# Sequence changes in a nanobody against a Xanthomonas tail assembly chaperone

The target is a tail assembly chaperone from Xanthomonas.

Target sequence: MSIKRGQAPKKIAAPLKFAGVAEKFQLDVVFINRKPSEVDALIAEGKSVSEVILFLLDSWDTDYPLSVEGINELEDDHMGVCQGIIQGYYRARRVDLEKN

Starting nanobody, numbered sequentially along the chain: QVQLQESGGGLVQAGGSLRLSCAASGSISSDDSMGWYRQAPGKLRELVAAIISERLIDYADSVKGRFTISRDNAKNTVYLQMNSLKAEDTAVYYCNAFVGRGDVLENYWGQGTQVTVSS

Here is the predicted structure of the unmutated complex.
Amino acid sequence: MSIKRGQAPKKIAAPLKFAGVAEKFQLDVVFINRKPSEVDALIAEGKSVSEVILFLLDSWDTDYPLSVEGINELEDDHMGVCQGIIQGYYRARRVDLEKN
Amino acid sequence: QVQLQESGGGLVQAGGSLRLSCAASGSISSDDSMGWYRQAPGKLRELVAAIISERLIDYADSVKGRFTISRDNAKNTVYLQMNSLKAEDTAVYYCNAFVGRGDVLENYWGQGTQVTVSS
């Protein structure tokens, strides 16, 4: 089945699983499939990681508000989680060559 | 298991420069994120700079234009070049990595290296 223009998924459901020394948890998100150039533009504008995350998320399964303030609170409570969310985004949209 | 070892901290005069290194041992790939946080006495640990999945470099506003993060994938090492240092940069600097293991993102921290900026 050949791939055609317009078939890229618009949203990506991703179960993000985190493991650290003190805790393990899962954050279920729905990402908006943004073009790399759109993300790069936000970075070039000097947007914060929280602003980039807000641009990438359609929804998530936590009672933290989906806002810059809520994302910052999540990071304060679970240090490093913002890096993990962005890493999860790029992992979720990657296409890898399937091995035999 | 990934282990992170910081080096390069020390005492430096205000306006000076310092280069921090963090070497990762164990299985880490260029798709994994590495970065630096810092914690000053009596304050919460805060992000300084991170390279996220080879694509996004994030800096705290307080260090933009003065600090540069870079990564040498062949050595599995991340660097923080710190220029125009100020007294408020005095802190313990911690290396951080998020490593993908199957469907899990594993968070690792180094033991920290002290940076002291004297006036």

All structures and effects of sequence changes described here are computed predictions, not measurements.

## Round 1: R55→L

The change R55→L replaces a CDR2 arginine that rests against target Y90. The variant is predicted to bind more weakly, and the starting design remains the parent sequence. The model cannot place this variant reliably, so no contacts are available to explain the loss.

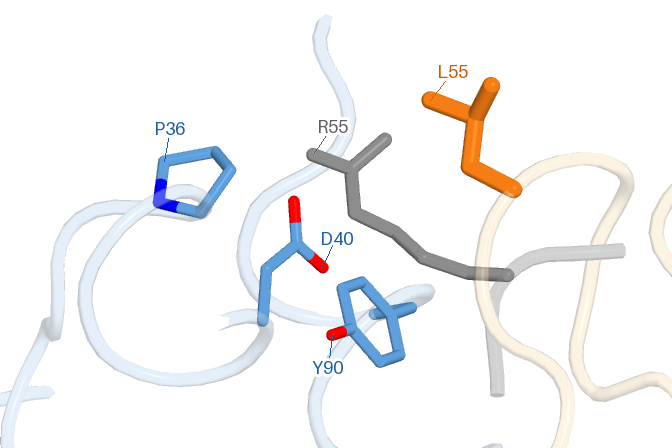
R55→L near target P36, D40 and Y90, with the old side chain in gray, the new one in orange and target residues in blue. Here and below, any dashes link polar atoms that lie close in one sampled model; only those that persist from model to model count as bonds in the text.

## Round 2: D31→G

In CDR1, D31→G removes a carboxylate that forms a salt bridge with target R94. Predicted binding is essentially unchanged, and the change is not kept. Glycine only grazes target Q87, which suggests that the salt bridge contributes little, as is common for ion pairs that compete with water.

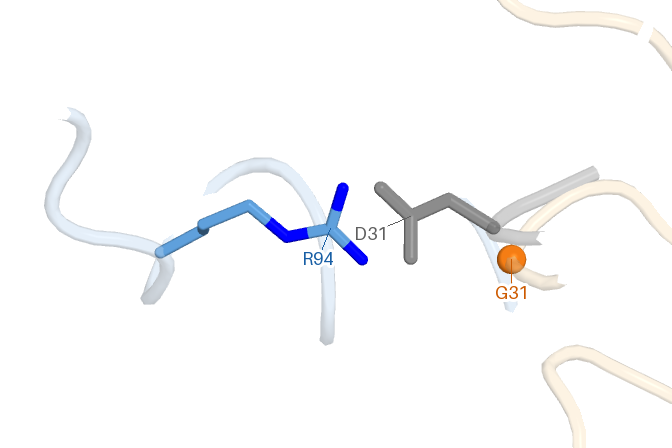
D31→G beside target R94.

## Round 3: F98→G

F98→G removes a CDR3 ring that lies against target F18, G80, Q83 and G84. By the model, the variant is about as likely to bind, and the parent sequence stands. Glycine keeps the backbone hydrogen bond to target Q87, while binder S33 gains contact with target Q83 and binder Y37 loses its hydrogen bond there. Despite its broad contact, the ring appears to bring little net benefit.

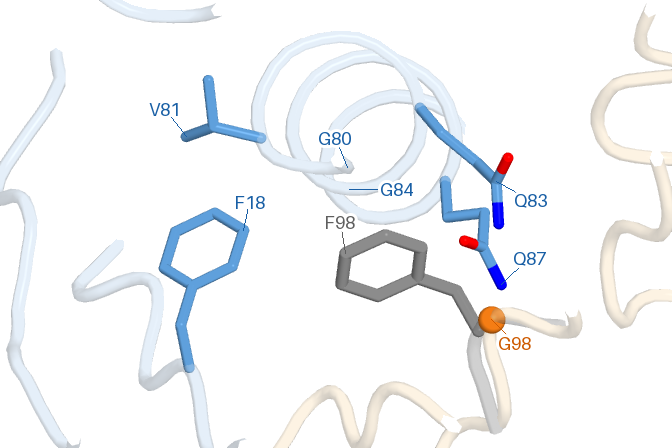
F98→G among target F18, G80, Q83, G84 and Q87.

## Round 4: L56→V + D103→P

L56→V + D103→P alters a CDR2 leucine touching target I43 and I86 and a CDR3 aspartate paired with target K17. The combination leaves predicted stability about where it was and is set aside. Valine retains the leucine's partners and adds target Y90, while proline touches target K17 without the salt bridge. That ion pair also seems dispensable, unless the two changes offset each other.

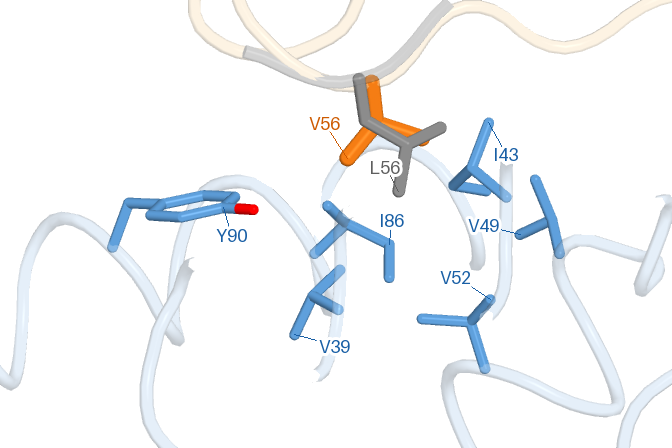
L56→V near target I43, V49, I86 and Y90.

## Round 5: L105→P

L105→P affects a CDR3 residue whose backbone hydrogen-bonds to that of target K17 and A19, and whose side chain meets target F18, G84, Q87 and R91. This change is predicted to destabilize the complex severely and is discarded. No dependable structure emerges. Proline lacks an amide hydrogen and restricts the backbone, so it probably disrupts pairing with the target strand.

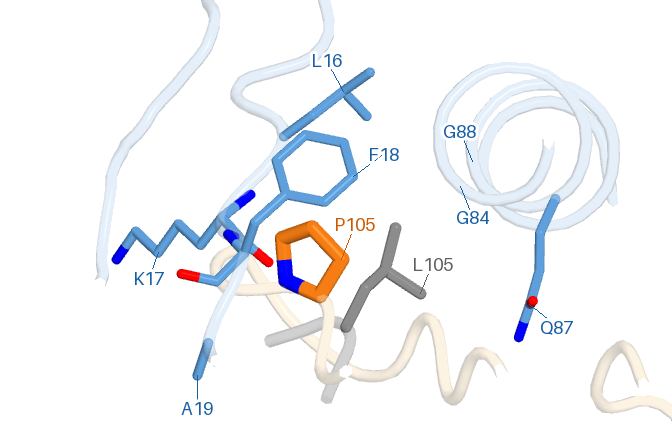
L105→P laid onto the pose of the parent sequence, beside target K17, F18, A19 and G84.

## Round 6: F98→E + L105→I

F98→E + L105→I replaces two CDR3 residues that both contact target F18 and G84. The model finds no appreciable difference in binding, and neither change is retained. Glutamate touches target G80 and hydrogen-bonds to the backbone of G84. Isoleucine preserves the strand pairing but no longer reaches target Q87 or R91. A new backbone hydrogen bond from binder G100 to target Q87 may help balance the losses, which include the bond between binder Y37 and target E75.

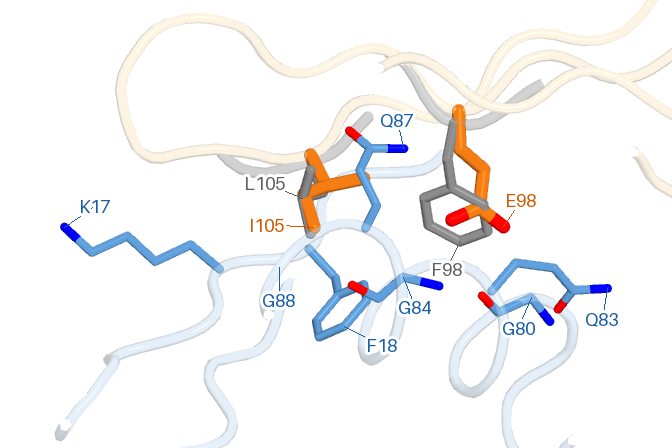
F98→E + L105→I with target K17, F18, G80, G84 and Q87.

## Round 7: F98→L + V104→G

F98→L + V104→G exchanges the ring lying between target F18 and Q83 and removes a CDR3 side chain touching target K17. Weaker binding is predicted, so the parent sequence is unchanged. The leucine side chain contacts only target Q83, the glycine backbone bonds to target R91, and binder Y37 loses its bond to target E75. A poorly fitting leucine or a more flexible loop could each be responsible.

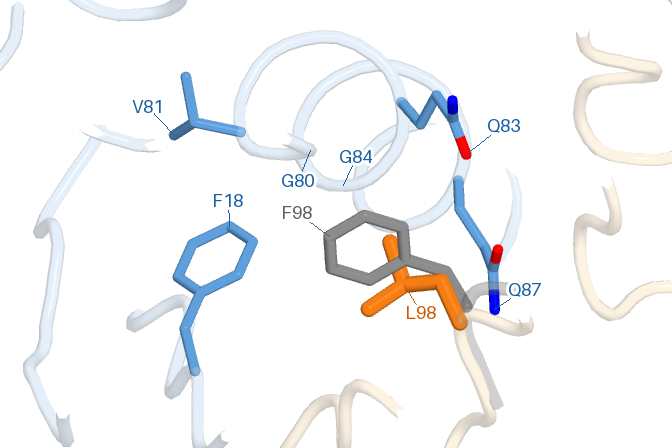
F98→L near target F18, G80, Q83 and Q87.

## Round 8: L56→A + F98→I

L56→A + F98→I shortens the CDR2 side chain on target I43 and I86 and replaces the CDR3 ring on target F18, G80, Q83 and G84. This variant is predicted to bind far more tightly and becomes the parent sequence. Alanine makes only glancing contacts. Isoleucine lies along target G80, Q83, G84 and Q87, and binder Y37 gains a hydrogen bond to the backbone of target G80. A compact, β-branched side chain may seat better on this helix, although the round does not separate the two changes.

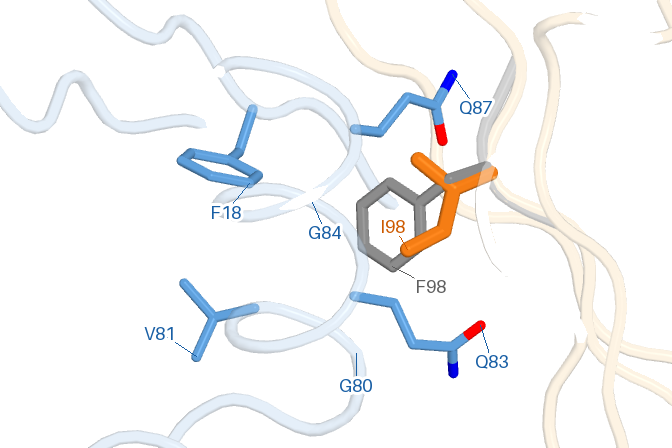
F98→I alongside target G80, Q83, G84 and Q87.

## Round 9: A56→F

A56→F enlarges a CDR2 residue that just brushes target I43, I86 and Y90. Modelled binding hardly moves, and alanine stays. The ring reaches target I43, V49 and V52, but binder I52, S53 and K64 lose contacts with target Q87, Y90 and G46, respectively. The local gain may be cancelled by these losses.

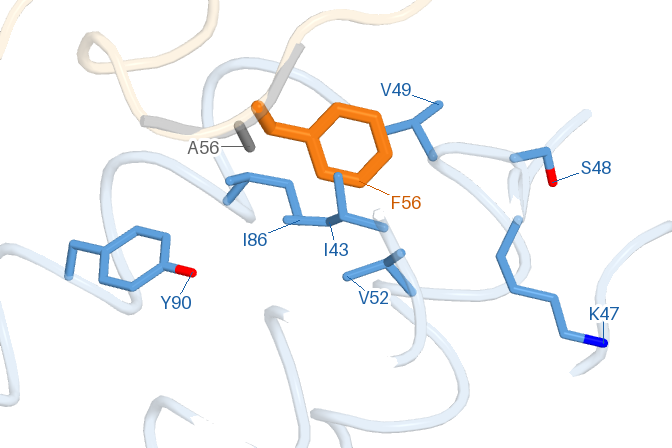
A56→F near target I43, V49, V52 and Y90.

## Round 10: I98→L

I98→L substitutes an isomer for the isoleucine lying on target G80, Q83, G84 and Q87. By the model, the variant is much less likely to bind, and isoleucine is retained. The leucine side chain loses target G80 and Q87, while binder S53 and L105 lose contact with target Y90 and Q87, respectively. Since size and hydrophobicity are nearly identical, the position of the branch probably matters.

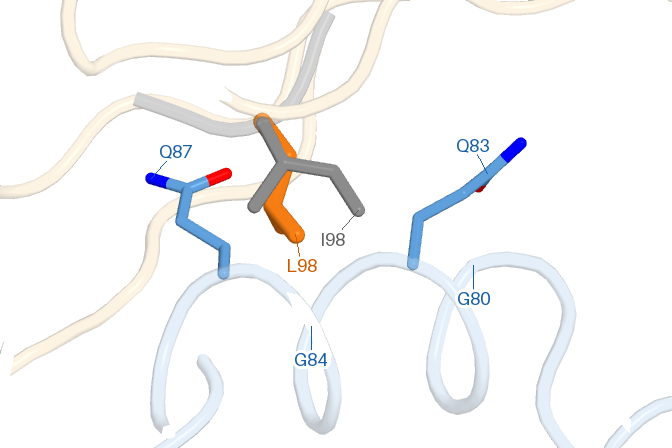
I98→L against target G80, Q83, G84 and Q87.

## Round 11: G100→T + L105→F

In CDR3, G100→T + L105→F replaces a glycine that skims target Q87 and R91 and the leucine paired with the target strand at K17 and A19. Together they are predicted to stabilize the complex, and both enter the parent sequence. Threonine hydrogen-bonds to target Q87. Phenylalanine keeps the leucine's contacts and extends to target L16 and G88. Fuller packing between strand and helix, the new hydrogen bond, or both may outweigh losses in CDR2, including a salt bridge from binder R55 to target D40.

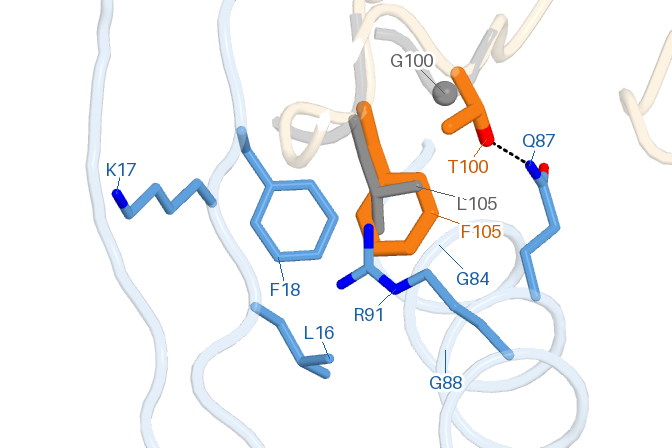
G100→T + L105→F with target L16, F18, Q87, G88 and R91.

## Round 12: F105→L + N107→F

F105→L + N107→F removes the ring reaching target L16 and G88 and replaces a CDR3 asparagine bonded to the backbone of target A19 and M79. Predicted affinity is similar, and the pair is not adopted. Leucine gives up target L16, G88 and R91, whereas the new ring meets target F18, G80 and V81. Strand pairing persists, and packing gained at one position plausibly compensates for packing lost at the other.

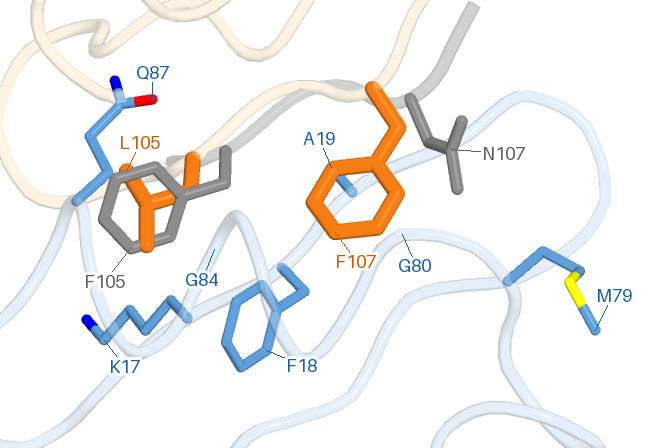
F105→L + N107→F beside target K17, F18, A19, M79 and G80.

## Round 13: F105→Y

F105→Y adds a hydroxyl to the ring enclosed by target L16, F18, G84, Q87, G88 and R91. The model predicts weaker binding, so phenylalanine stays. Tyrosine maintains the backbone pairing but loses target G84, G88 and R91. The site may lack room or a polar partner for the hydroxyl, displacing the ring from the helix.

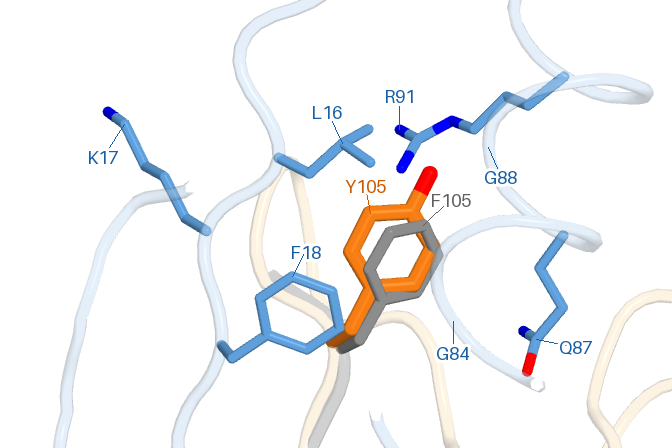
F105→Y among target L16, F18, G84, G88 and R91.

## Round 14: I98→H + E106→V

I98→H + E106→V changes the isoleucine on target G80, Q83 and Q87 and a CDR3 glutamate that scarcely reaches target A19. The complex is predicted to be strongly destabilized, and both changes are dropped. Valine remains peripheral. Histidine hydrogen-bonds to the backbone of target G80, but its side chain does not rest on target Q87. Given round 10, loss of the isoleucine's shape is the likelier cause, though the valine may contribute.

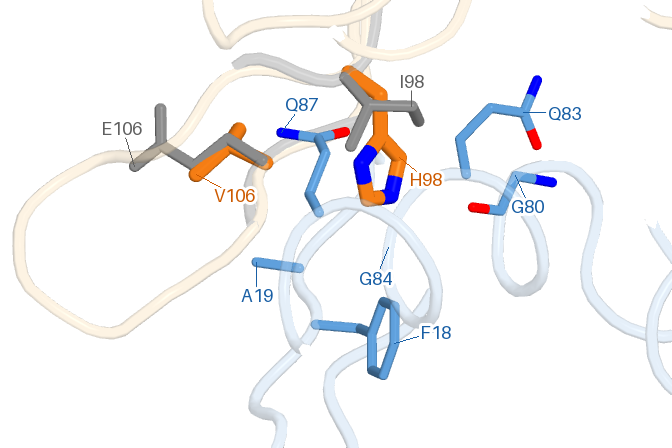
I98→H + E106→V near target A19, G80, Q83 and Q87.

## Round 15: D31→E + D58→R

D31→E + D58→R lengthens a CDR1 residue now in marginal contact with target Q87 and reverses the charge of a CDR2 residue touching target V49. Binding is predicted to be far weaker, and the parent sequence stands. Glutamate forms a salt bridge with target R94. Arginine leaves target V49 for S48 and the backbone of K47, while binder I52 and A56 lose target V49 and I43, respectively. Poorer coverage of this hydrophobic patch is a possible cause, but neither change is tested alone.

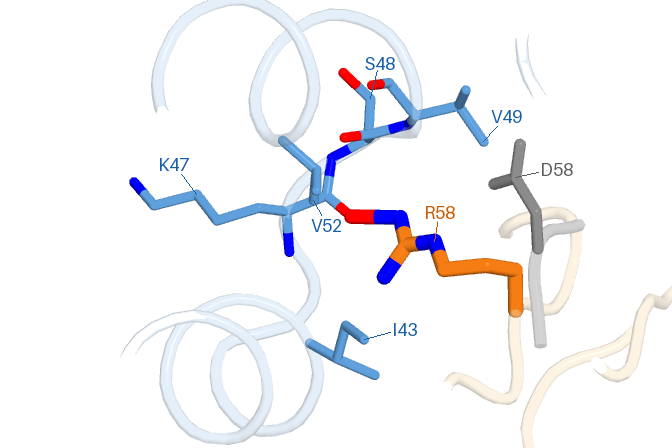
D58→R near target I43, K47, S48 and V49.

## Round 16: F105→N

F105→N puts a small amide in place of the ring spanning the target strand at L16 and F18 and the helix from G84 to R91. The variant is less likely to bind, by the model, and is not kept. Asparagine preserves the strand pairing and adds a bond to the backbone of target K17, but packs only against target F18. The extra hydrogen bond apparently cannot replace the buried nonpolar surface.

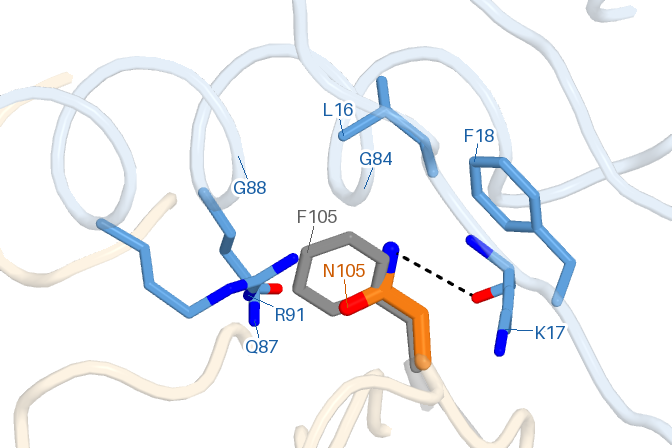
F105→N with target L16, K17, F18, G84 and G88.

## Round 17: D103→Y + F105→N

D103→Y + F105→N again removes the ring between the target strand and helix, and also replaces the aspartate that pairs with target K17 and bonds through its backbone to target R91. Much weaker binding is predicted, and the variant is rejected. Its placement is too uncertain to assign contacts. The decline exceeds that for F105→N alone, suggesting that tyrosine at 103 carries a further cost in this background.

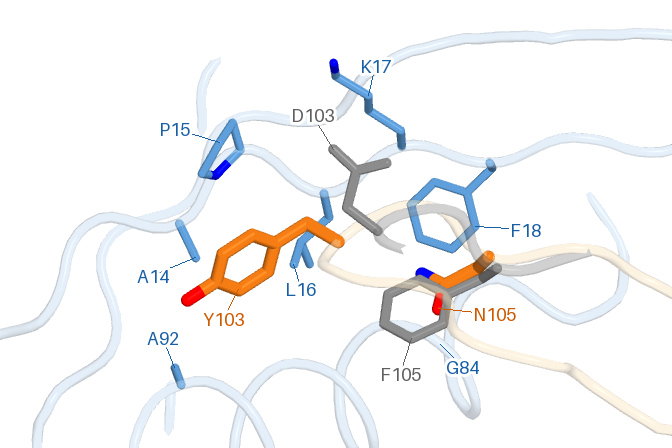
D103→Y + F105→N near target P15, L16, K17 and F18.

## Round 18: R55→Y + D58→N

Within CDR2, R55→Y + D58→N replaces charged residues that touch target Y90 and V49, respectively. The pair is predicted to destabilize the complex and is not carried forward. Both contacts persist, and asparagine adds a hydrogen bond to the backbone of target V49, although binder S33, I52 and V104 each lose some packing. The contacts give no clear explanation, but round 1 hints that losing the arginine is costly.

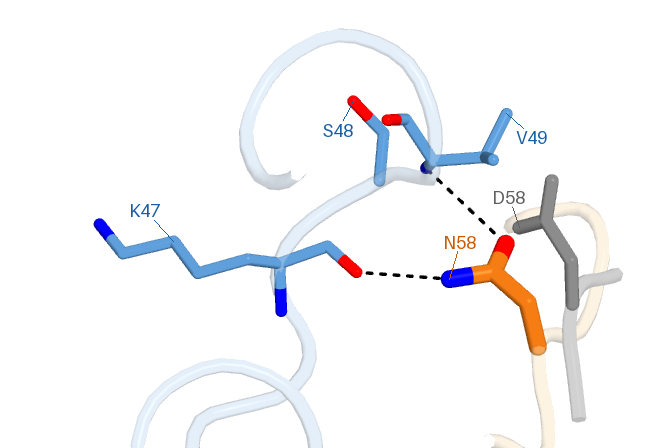
D58→N beside target K47, S48 and V49.

## Round 19: D58→F

D58→F substitutes an aromatic ring for the CDR2 carboxylate resting on target V49. The variant is predicted to bind more tightly and becomes the parent sequence. Phenylalanine spreads across target I43, S48, V49, V52 and I86, while binder I52 and S53 regain target Q87 and Y90, respectively. This largely nonpolar patch probably suits a ring better than an aspartate, which covers little of it and is costly to strip of water.

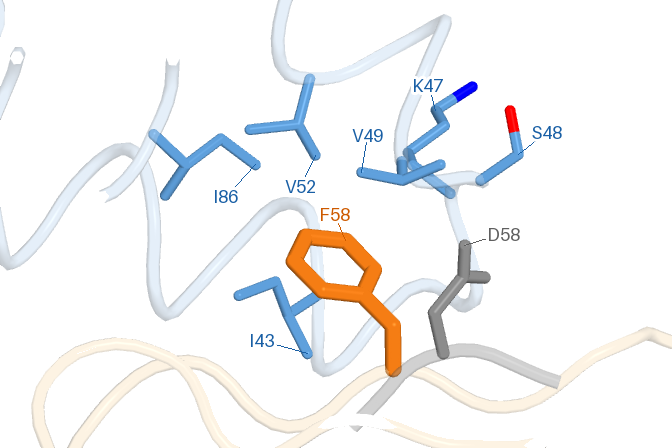
D58→F among target I43, S48, V49, V52 and I86.

## What the predictions favor

The best design carries L56→A + D58→F + F98→I + G100→T + L105→F. Its interface is modelled with confidence, and it is predicted to bind far more tightly than the starting nanobody.

Final sequence: QVQLQESGGGLVQAGGSLRLSCAASGSISSDDSMGWYRQAPGKLRELVAAIISERAIFYADSVKGRFTISRDNAKNTVYLQMNSLKAEDTAVYYCNAIVTRGDVFENYWGQGTQVTVSS

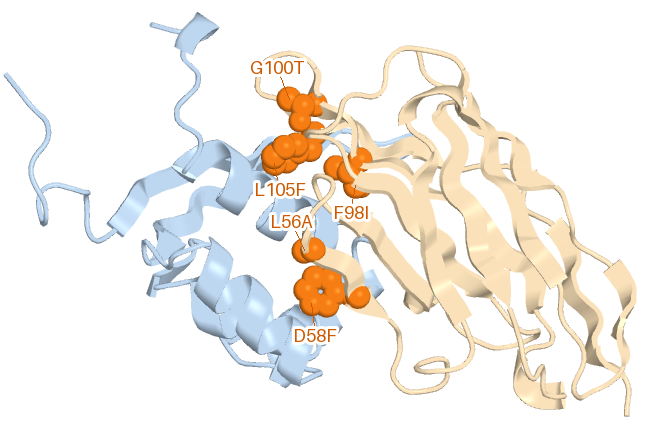
The final complex, with the target in pale blue, the binder in pale orange and side chains that differ from the start as orange spheres.

The predictions favor a CDR3 whose backbone at 105 and 107 pairs with the target strand at K17 and A19. Binder position 105 is well served by phenylalanine, which fills the space between that strand and the helix at target G84 and G88. Position 98 favors isoleucine against the same helix, where shape seems to count for more than bulk. In CDR2, position 58 favors phenylalanine over the hydrophobic patch formed by target I43, V49, V52 and I86.

Around these positions, binder S33 and T100 hydrogen-bond to target Q87, binder R55 meets target D40 and Y90, and framework residues Y37, R45 and W109 cover target M79. Binder A56 and T100 arrive in paired changes, so their separate value is unknown. Position 56 tolerates several sizes, and the salt bridges from binder 31 and 103 appear optional in the starting design.

The model disfavors proline, tyrosine or asparagine at 105 and leucine at 55 or 98. Histidine at 98, tyrosine at 103 and arginine or asparagine at 58 also look unfavorable, although that evidence comes only from paired changes.